# Designing a nanobody against an ArsR-type helix-turn-helix protein

The target is an HTH arsR-type domain-containing protein from an unclassified Chitinophaga, possibly just one domain of it.

Target sequence: MRQPDPFQAIADPGRREILFLLSKEKLSMNALAENFDISRPAVSKHVKILYEAGLIMITEQGRERYCELSAGI

Starting nanobody, numbered sequentially along the chain: QVQLVESGGGLVQAGDSLRLACAASGITSSTYAMGWFRQAPGKEREYIARISPSGLLTYYADSVKGRYTISRDNAKNTAYLQMNSLKPEDTANYYCAAGKVYRRLDSEESVDYWGQGTQVTVSS

Computed backbone of the complex, before any changes:
């Protein structure tokens, strides 16, 4: 079985910044996108990589999708 | 009450280097993006650099690219601006800025907190 390599998931500085922000609070996808000087599609791609590596969880609440660090990480 | 206090300004010769510091209090700086603006005599305040809350992402205005480096030490609630190869046109009052949204620190309308400023004068 192939699983995303956690080391590769955190190699990118933008993905490390996302994890840093989420270490402080749970943030919606929109709030994360607002915090970065990169395109919204690029932020979504980063979030997907982190999710598939098991580093974050994504929860739907109403029409919003919220990101937070995975428990035990 | 939030305070940003700049230090490190002064009079230097063209070609010299200078390092500015901005000490934050009343906030935990690691939850804020930080940046620097400057205002030369008779001109509008100009964005020059910003740094993300973790310190991993930096951005610079074209006017200072390659000469200035922004950094931060979150343990000290302090941001720094290293200025190299200074020119007389770098003479200005330099302001620290802080904001919760990293993108918005490139315009003064989006700054949440300002410092009082520190003067940098570069003689020819």
């Amino acid at each position: 079985m192939r699983q995303p390599d956690p080391f590769q998931a955190i190699a990118d500085p933008g993905r490390r910044e996302i994890l840093f922000l989420l270490s402080k609070e749970k943030l919606s996808m929109n709030a994360l996108a607002e915090n970065f000087d990169i395109s919204r599609p690029a932020v979504s791609k980063h979030v997907k990589i982190l999710y598939e590596a098991g580093l974050i969880m994504i929860t739907e609440q109403g029409r919003e999708r919220y990101c937070e660090l995975s428990a035990g990480i | 009450q939030v305070q940003l206090v700049e230090s490190g300004g002064g009079l230097v010769q063209a070609g010299d280097s200078l390092r500015l510091a901005c000490a934050a209090s009343g906030i935990t700086s690691s939850t804020y993006a930080m940046g620097w603006f400057r205002q030369a005599p008779g001109k509008e305040r100009e964005y020059i650099a910003r740094i993300s809350p973790s310190g991993l992402l930096t951005y610079y205005a074209d006017s200072v690219k390659g000469r200035y480096t922004i950094s931060r030490d979150n343990a000290k609630n302090t941001a720094y601006l290293q200025m190299n190869s200074l020119k007389p046109e770098d003479t200005a009052n330099y302001y620290c800025a802080a904001g919760k949204v990293y993108r918005r620190l490139d315009s003064e309308e989006s700054v949440d907190y300002w410092g009082q400023g520190t003067q940098v004068t570069v003689s020819s």

All structures and binding outcomes here are computed predictions, not measurements.

## The binder's CDR loops

Problem: The starting nanobody is the template, and it has no reliable placement on the target, so its contacts are unknown. What does Y102Q in CDR3 do?

Solution: Predicted binding is essentially unchanged, and the template stays. Trading the aromatic ring for an amide leaves the placement uncertain.

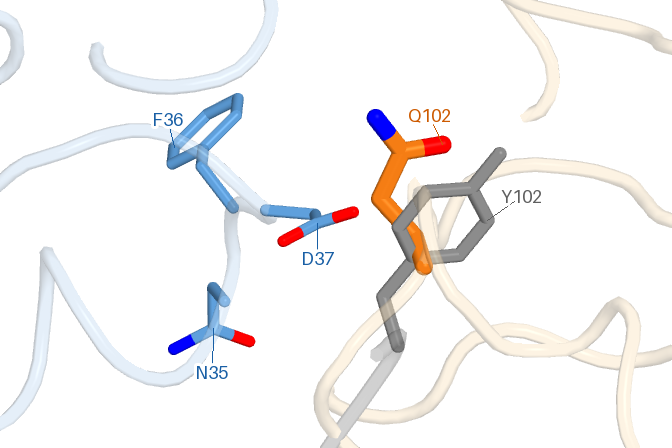
Y102Q near target Asn35, Phe36 and Asp37, with the old side chain in gray, the new one in orange and target residues in blue. Throughout, dashed lines are the polar contacts of just the one model drawn; some don't hold up in repeat predictions, and the text doesn't count them.

Problem: A candidate combines S30G in CDR1, S52W and S54Y in CDR2, and R103I in CDR3, none at a position with known contacts. How does it compare?

Solution: Predicted affinity falls. The bulky CDR2 aromatics come with no settled interface, and no single mutation can be blamed.

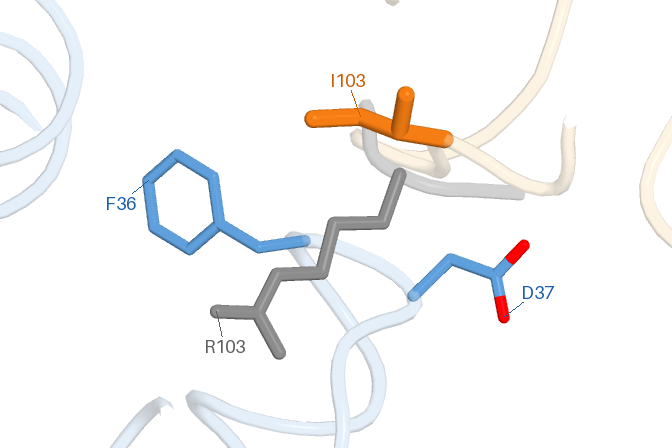
R103I near target Phe36 and Asp37, with the old binder laid onto the new pose.

Problem: What happens when T31I, R50L, S52R and Y102R redistribute positive charge and hydrophobic groups across the same template's loops?

Solution: The candidate is expected to be a weaker binder. Its position on the target is also unresolved, so contacts offer no explanation.

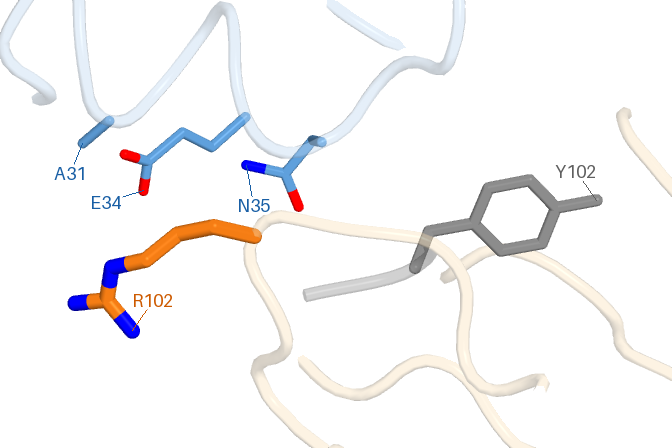
Y102R near target Ala31, Glu34 and Asn35, with the old binder laid onto the new pose.

Problem: R50I, S54D, L57P and R103Y remove two arginines from the binder and put an acid and a proline in CDR2. What follows?

Solution: Predicted binding is weaker, again without a trustworthy model of the complex. The shift toward negative charge or the proline's backbone restraint could contribute.

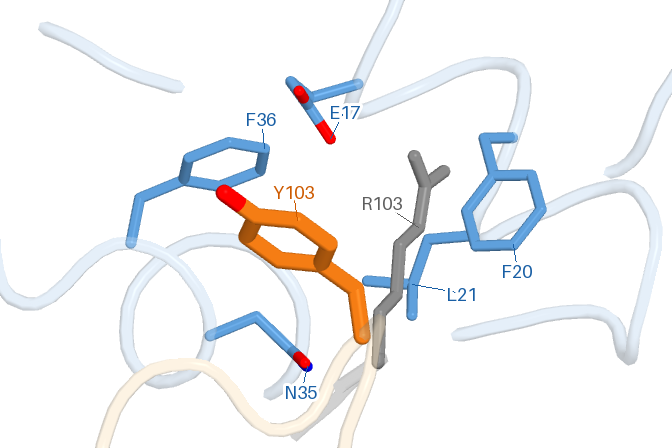
R103Y near target Glu17, Phe20, Leu21, Asn35 and Phe36, with the old binder laid onto the new pose.

Problem: R50L, S52T, L56W and L57F make CDR2 larger and more hydrophobic. How does this candidate fare?

Solution: Predicted affinity falls and the docking remains doubtful. This added hydrophobic bulk does not define an interface.

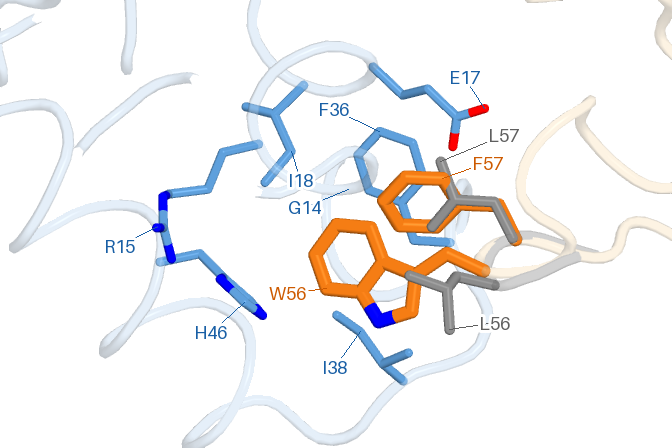
L57F and L56W near target Gly14, Glu17, Ile18 and Phe36, with the old binder laid onto the new pose.

Problem: The binder's Ser54 has no established partner. What does S54N do alone?

Solution: Predicted binding is weaker, so the starting sequence remains the template. Asparagine seems less suitable than serine here, though no dependable contacts show why.

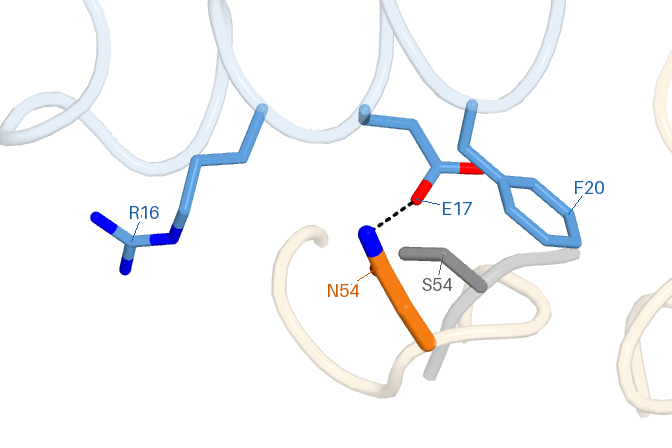
S54N near target Arg16, Glu17 and Phe20.

Problem: S30G, L56F, K100R and V101I alter all three CDRs, again at positions without known partners. What is the result?

Solution: Predicted binding is stronger, and the candidate becomes the template. It also settles into a credible position. The binder's Phe56 rests against target Arg16, its Arg100 forms a salt bridge with target Glu25, and its Ile101 leans on target Glu34. Its Gly30 only grazes target Phe20 and Lys24. An aromatic face suits arginine's long side chain and flat tip, while Arg100 complements an acid. Either may help, but the gain belongs to the set.

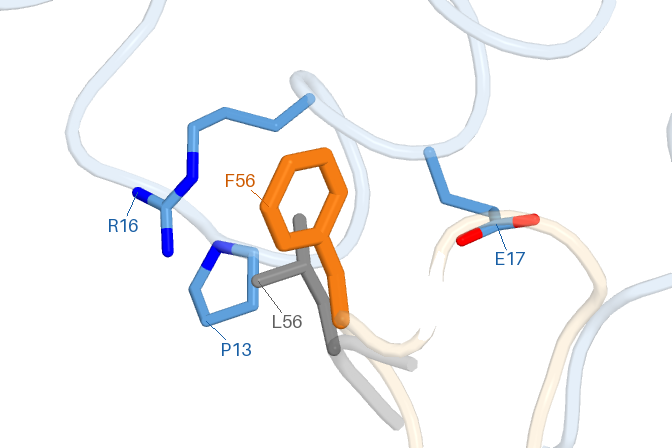
L56F near target Pro13, Arg16 and Glu17.

## CDR2 and the Glu17 helix

Problem: In the new template, the binder's Ser54 hydrogen-bonds to target Glu17 through both backbone and side chain, and lies against target Phe20. What does S54G do?

Solution: Predicted affinity rises sharply, and this candidate becomes the template. Gly54 keeps the backbone bond to target Glu17 and gives up the other contacts. Nearby, the binder's Phe56 gains packing against target Pro13 and Glu17, plus its own backbone bond to Glu17. Glycine probably lets the loop turn more easily or sit closer to the helix, which seems worth more than serine's hydroxyl.

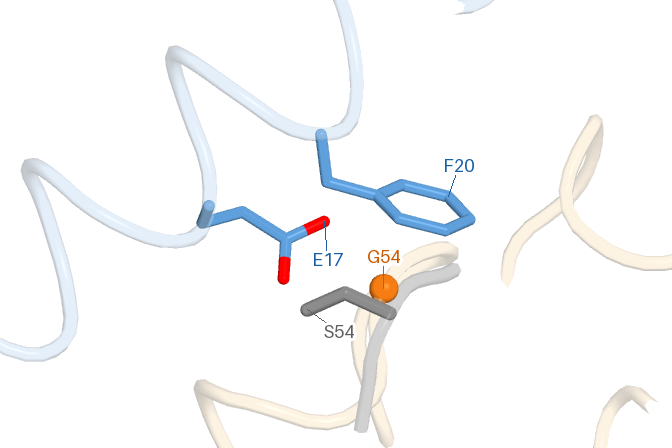
S54G near target Glu17 and Phe20.

Problem: The binder's Phe56 covers target Pro13, Arg16 and Glu17, and its Leu57 touches target Pro13, Glu17 and Phe36. Its Ile101 meets target Glu34, while its Arg103 packs against target Glu34 and Phe36 and bonds backbone to backbone with Glu34. What do F56Q, L57H, I101R and R103V do together?

Solution: The candidate is expected to be a much weaker binder and is set aside. It can no longer be placed reliably. Polar replacements at 56 and 57 plausibly spoil the packing around the target's proline and phenylalanine, although the CDR3 mutations may matter too.

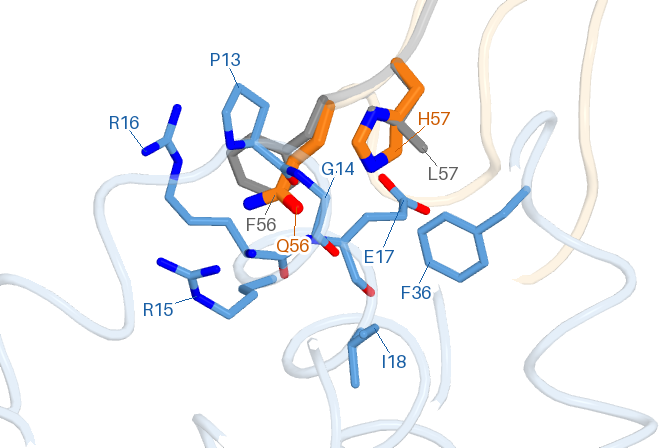
L57H and F56Q near target Pro13, Arg16, Glu17 and Phe36, with the candidate laid onto the template's pose.

Problem: The binder's Pro53 sits against target Leu21. What is the effect of P53A?

Solution: Predicted binding is weaker, and the template keeps proline. Unlike proline, Ala53 has a backbone NH, and its backbone now bonds to target Glu17. However, the Leu21 contact disappears, and the binder's Ile101 leaves target Glu34. In this setting, lost packing or loop rigidity apparently outweighs the new bond.

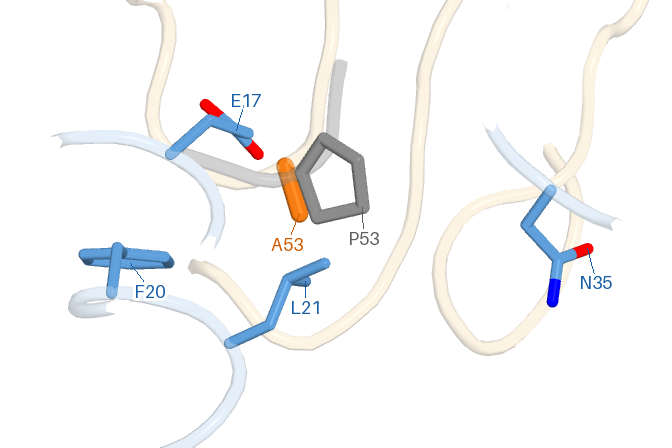
P53A near target Glu17, Phe20, Leu21 and Asn35.

Problem: The binder's Gly54 contacts target Glu17 through its backbone. How does G54N fare?

Solution: Predicted affinity falls steeply, and the binding mode becomes uncertain, so glycine stays. Asparagine often substitutes for glycine in turns, so this result suggests that room for a side chain is also limiting.

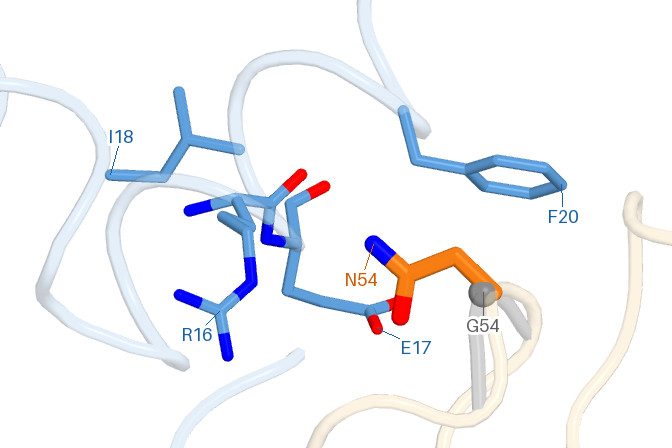
G54N near target Arg16, Glu17, Ile18 and Phe20, with the candidate laid onto the template's pose.

Problem: The binder's Ser52 and Gly54 hydrogen-bond to target Glu17, its Leu57 touches target Pro13, Glu17 and Phe36, and its Arg103 meets target Glu34 and Phe36. What happens with S52N, G54N, L57N and R103Q?

Solution: Predicted binding is far weaker, with no convincing placement, and the template stands. Amides can form hydrogen bonds, but they may not reproduce the geometry around target Glu17. G54N alone causes a large predicted loss, so little can be concluded about the other mutations.

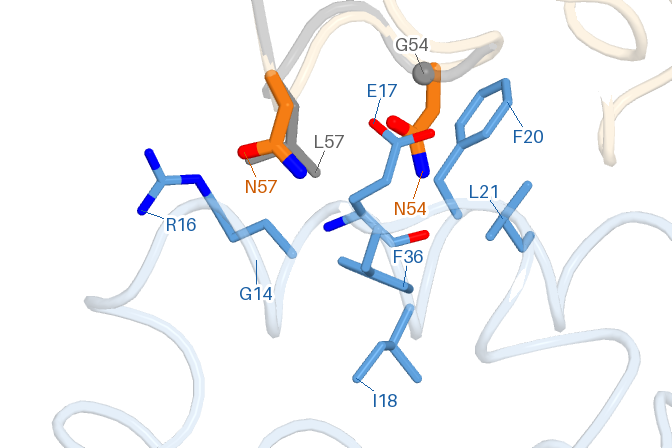
L57N and G54N near target Gly14, Glu17, Phe20 and Phe36, with the candidate laid onto the template's pose.

## CDR2 and its flanking loops

Problem: The binder's Thr31 and Ala33 have no consistent target contact, and its Pro53 touches target Leu21. Its Tyr102 lies against target Asn35 and hydrogen-bonds to target Asp37. How does a candidate with T31Y, A33T, P53A and Y102D compare?

Solution: It is expected to be a stronger binder and becomes the template. The binder's Tyr31 lies along target Lys24, and its Ala53 bonds through the backbone to target Glu17 while touching target Phe20. Its Thr33 just brushes target Asn35, and its Asp102 is only lightly in touch with target Ala31 and Glu34.

Unmutated residues change partners too. The binder's Tyr59 gains a hydrogen bond to the backbone of target Asn35 and packs against target Phe36 and Asp37. Its Ile101 and Arg103 lose packing with target Glu34 and Phe36, respectively. A tyrosine ring suits lysine's hydrocarbon stem, and shrinking residue 102 may make room for Tyr59, but neither effect is isolated. Since P53A alone lowers predicted affinity, its companions must either offset it or change its effect.

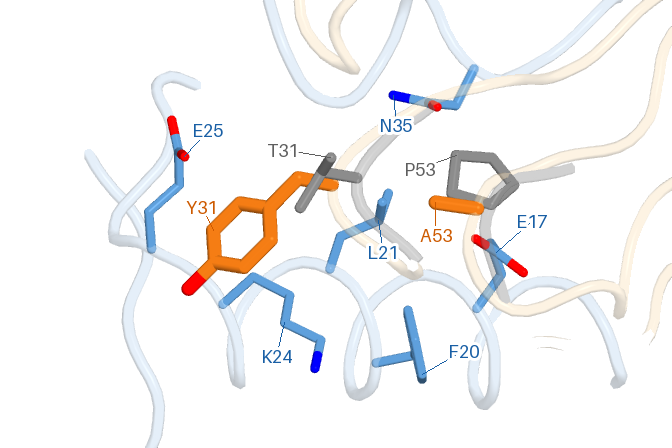
P53A and T31Y near target Glu17, Phe20, Leu21 and Lys24.

Problem: The binder's Gly54 still bonds to target Glu17 through its backbone, with target Phe20 nearby. What does G54L do?

Solution: Predicted affinity falls a long way, the placement becomes unreliable, and glycine is retained. Serine, asparagine and leucine all fare worse than glycine, which points to a constraint of space or backbone shape rather than polarity.

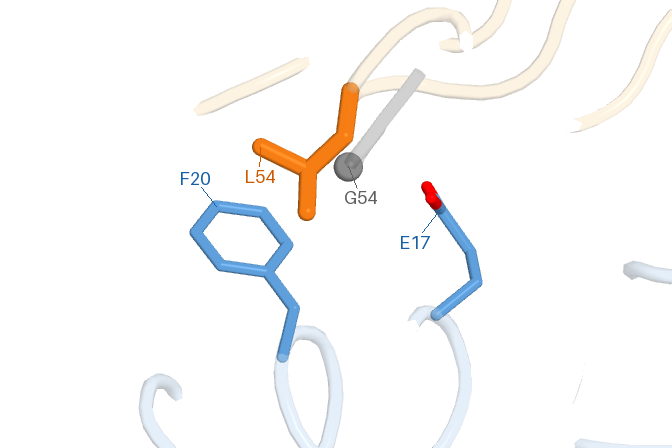
G54L near target Glu17 and Phe20.

Problem: In CDR1, the binder's Ser29 makes only glancing contact with target Lys24. What follows from S29R?

Solution: Predicted binding is much weaker, and serine stays. Arg29 has no lasting contact with the target, so the contacts do not explain the size of the loss. Repulsion from target Lys24 or a change in loop shape is possible.

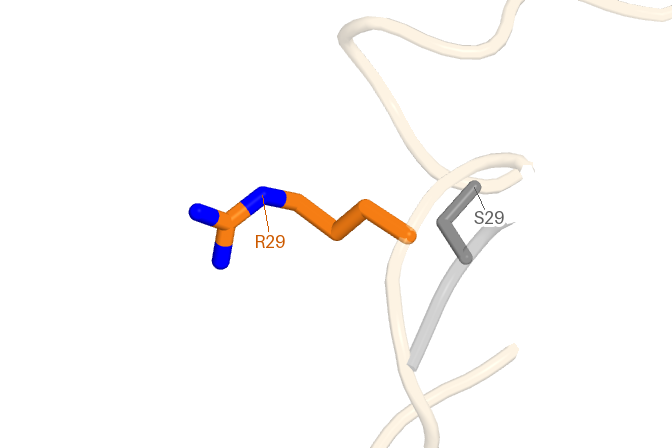
S29R, with no target residue close enough to be drawn.

Problem: The binder's Gly30 skims target Phe20 and Lys24, and its Arg50 forms a salt bridge with target Asp37. Its Ala53 and Gly54 bond through their backbones to target Glu17, with Ala53 also touching target Phe20. What do G30N, R50G, A53L and G54R do?

Solution: The candidate is expected to be a far weaker binder, and it loses its defined position. It removes the salt-bridging arginine and likely crowds the CDR2 turn, though these effects cannot be separated.

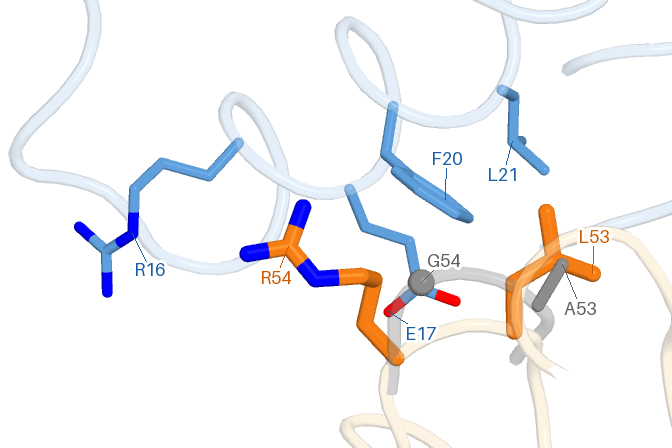
A53L and G54R near target Arg16, Glu17, Phe20 and Leu21.

## The whole interface

The best design is the template carrying S30G, T31Y, A33T, P53A, S54G, L56F, K100R, V101I and Y102D. Its predicted binding is far stronger than that of the starting nanobody, and its interface is modelled with confidence.

Final sequence: QVQLVESGGGLVQAGDSLRLACAASGITSGYYTMGWFRQAPGKEREYIARISAGGFLTYYADSVKGRYTISRDNAKNTAYLQMNSLKPEDTANYYCAAGRIDRRLDSEESVDYWGQGTQVTVSS

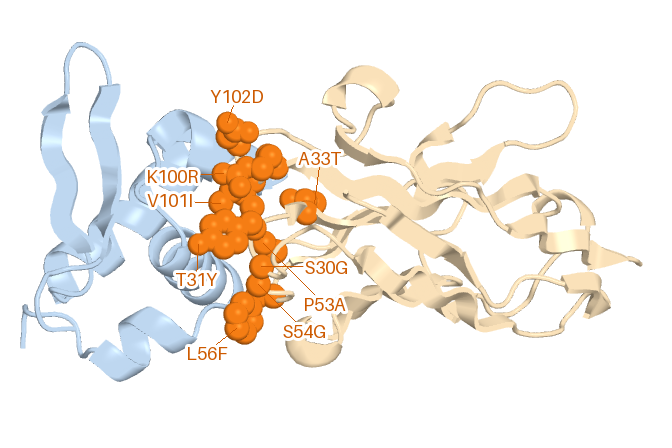
The whole final complex, with the target in pale blue, the binder in pale orange and side chains that differ from the start as orange spheres.

The predictions favor a compact CDR2 turn around target Glu17, which is hydrogen-bonded by the binder's Ser52 side chain and the backbones of its Ala53, Gly54, Gly55 and Phe56. Glycine at 54 is the clearest preference. Beside it, the models favor hydrophobic cover, with the binder's Phe56 over target Pro13 and Arg16, and its Leu57 against target Pro13, Gly14 and Phe36.

Around this center, arginines meet the target's acids: binder Arg50 pairs with Asp37, Arg100 with Glu25, and Arg104 with Glu34 and Asp37. The binder's Ile101 supplies a hydrophobic group against target Leu21, Glu25 and Leu27. Its Tyr31 covers target Lys24, and its Tyr59 lies along target Asn35 to Asp37. These roles rest on modelled contacts and combined mutations rather than individual tests.

The predictions disfavor a side chain at binder position 54, arginine at 29, and P53A on its own. Less certainly, they also argue against polar replacements at 56 and 57 and against removing the binder's Arg50.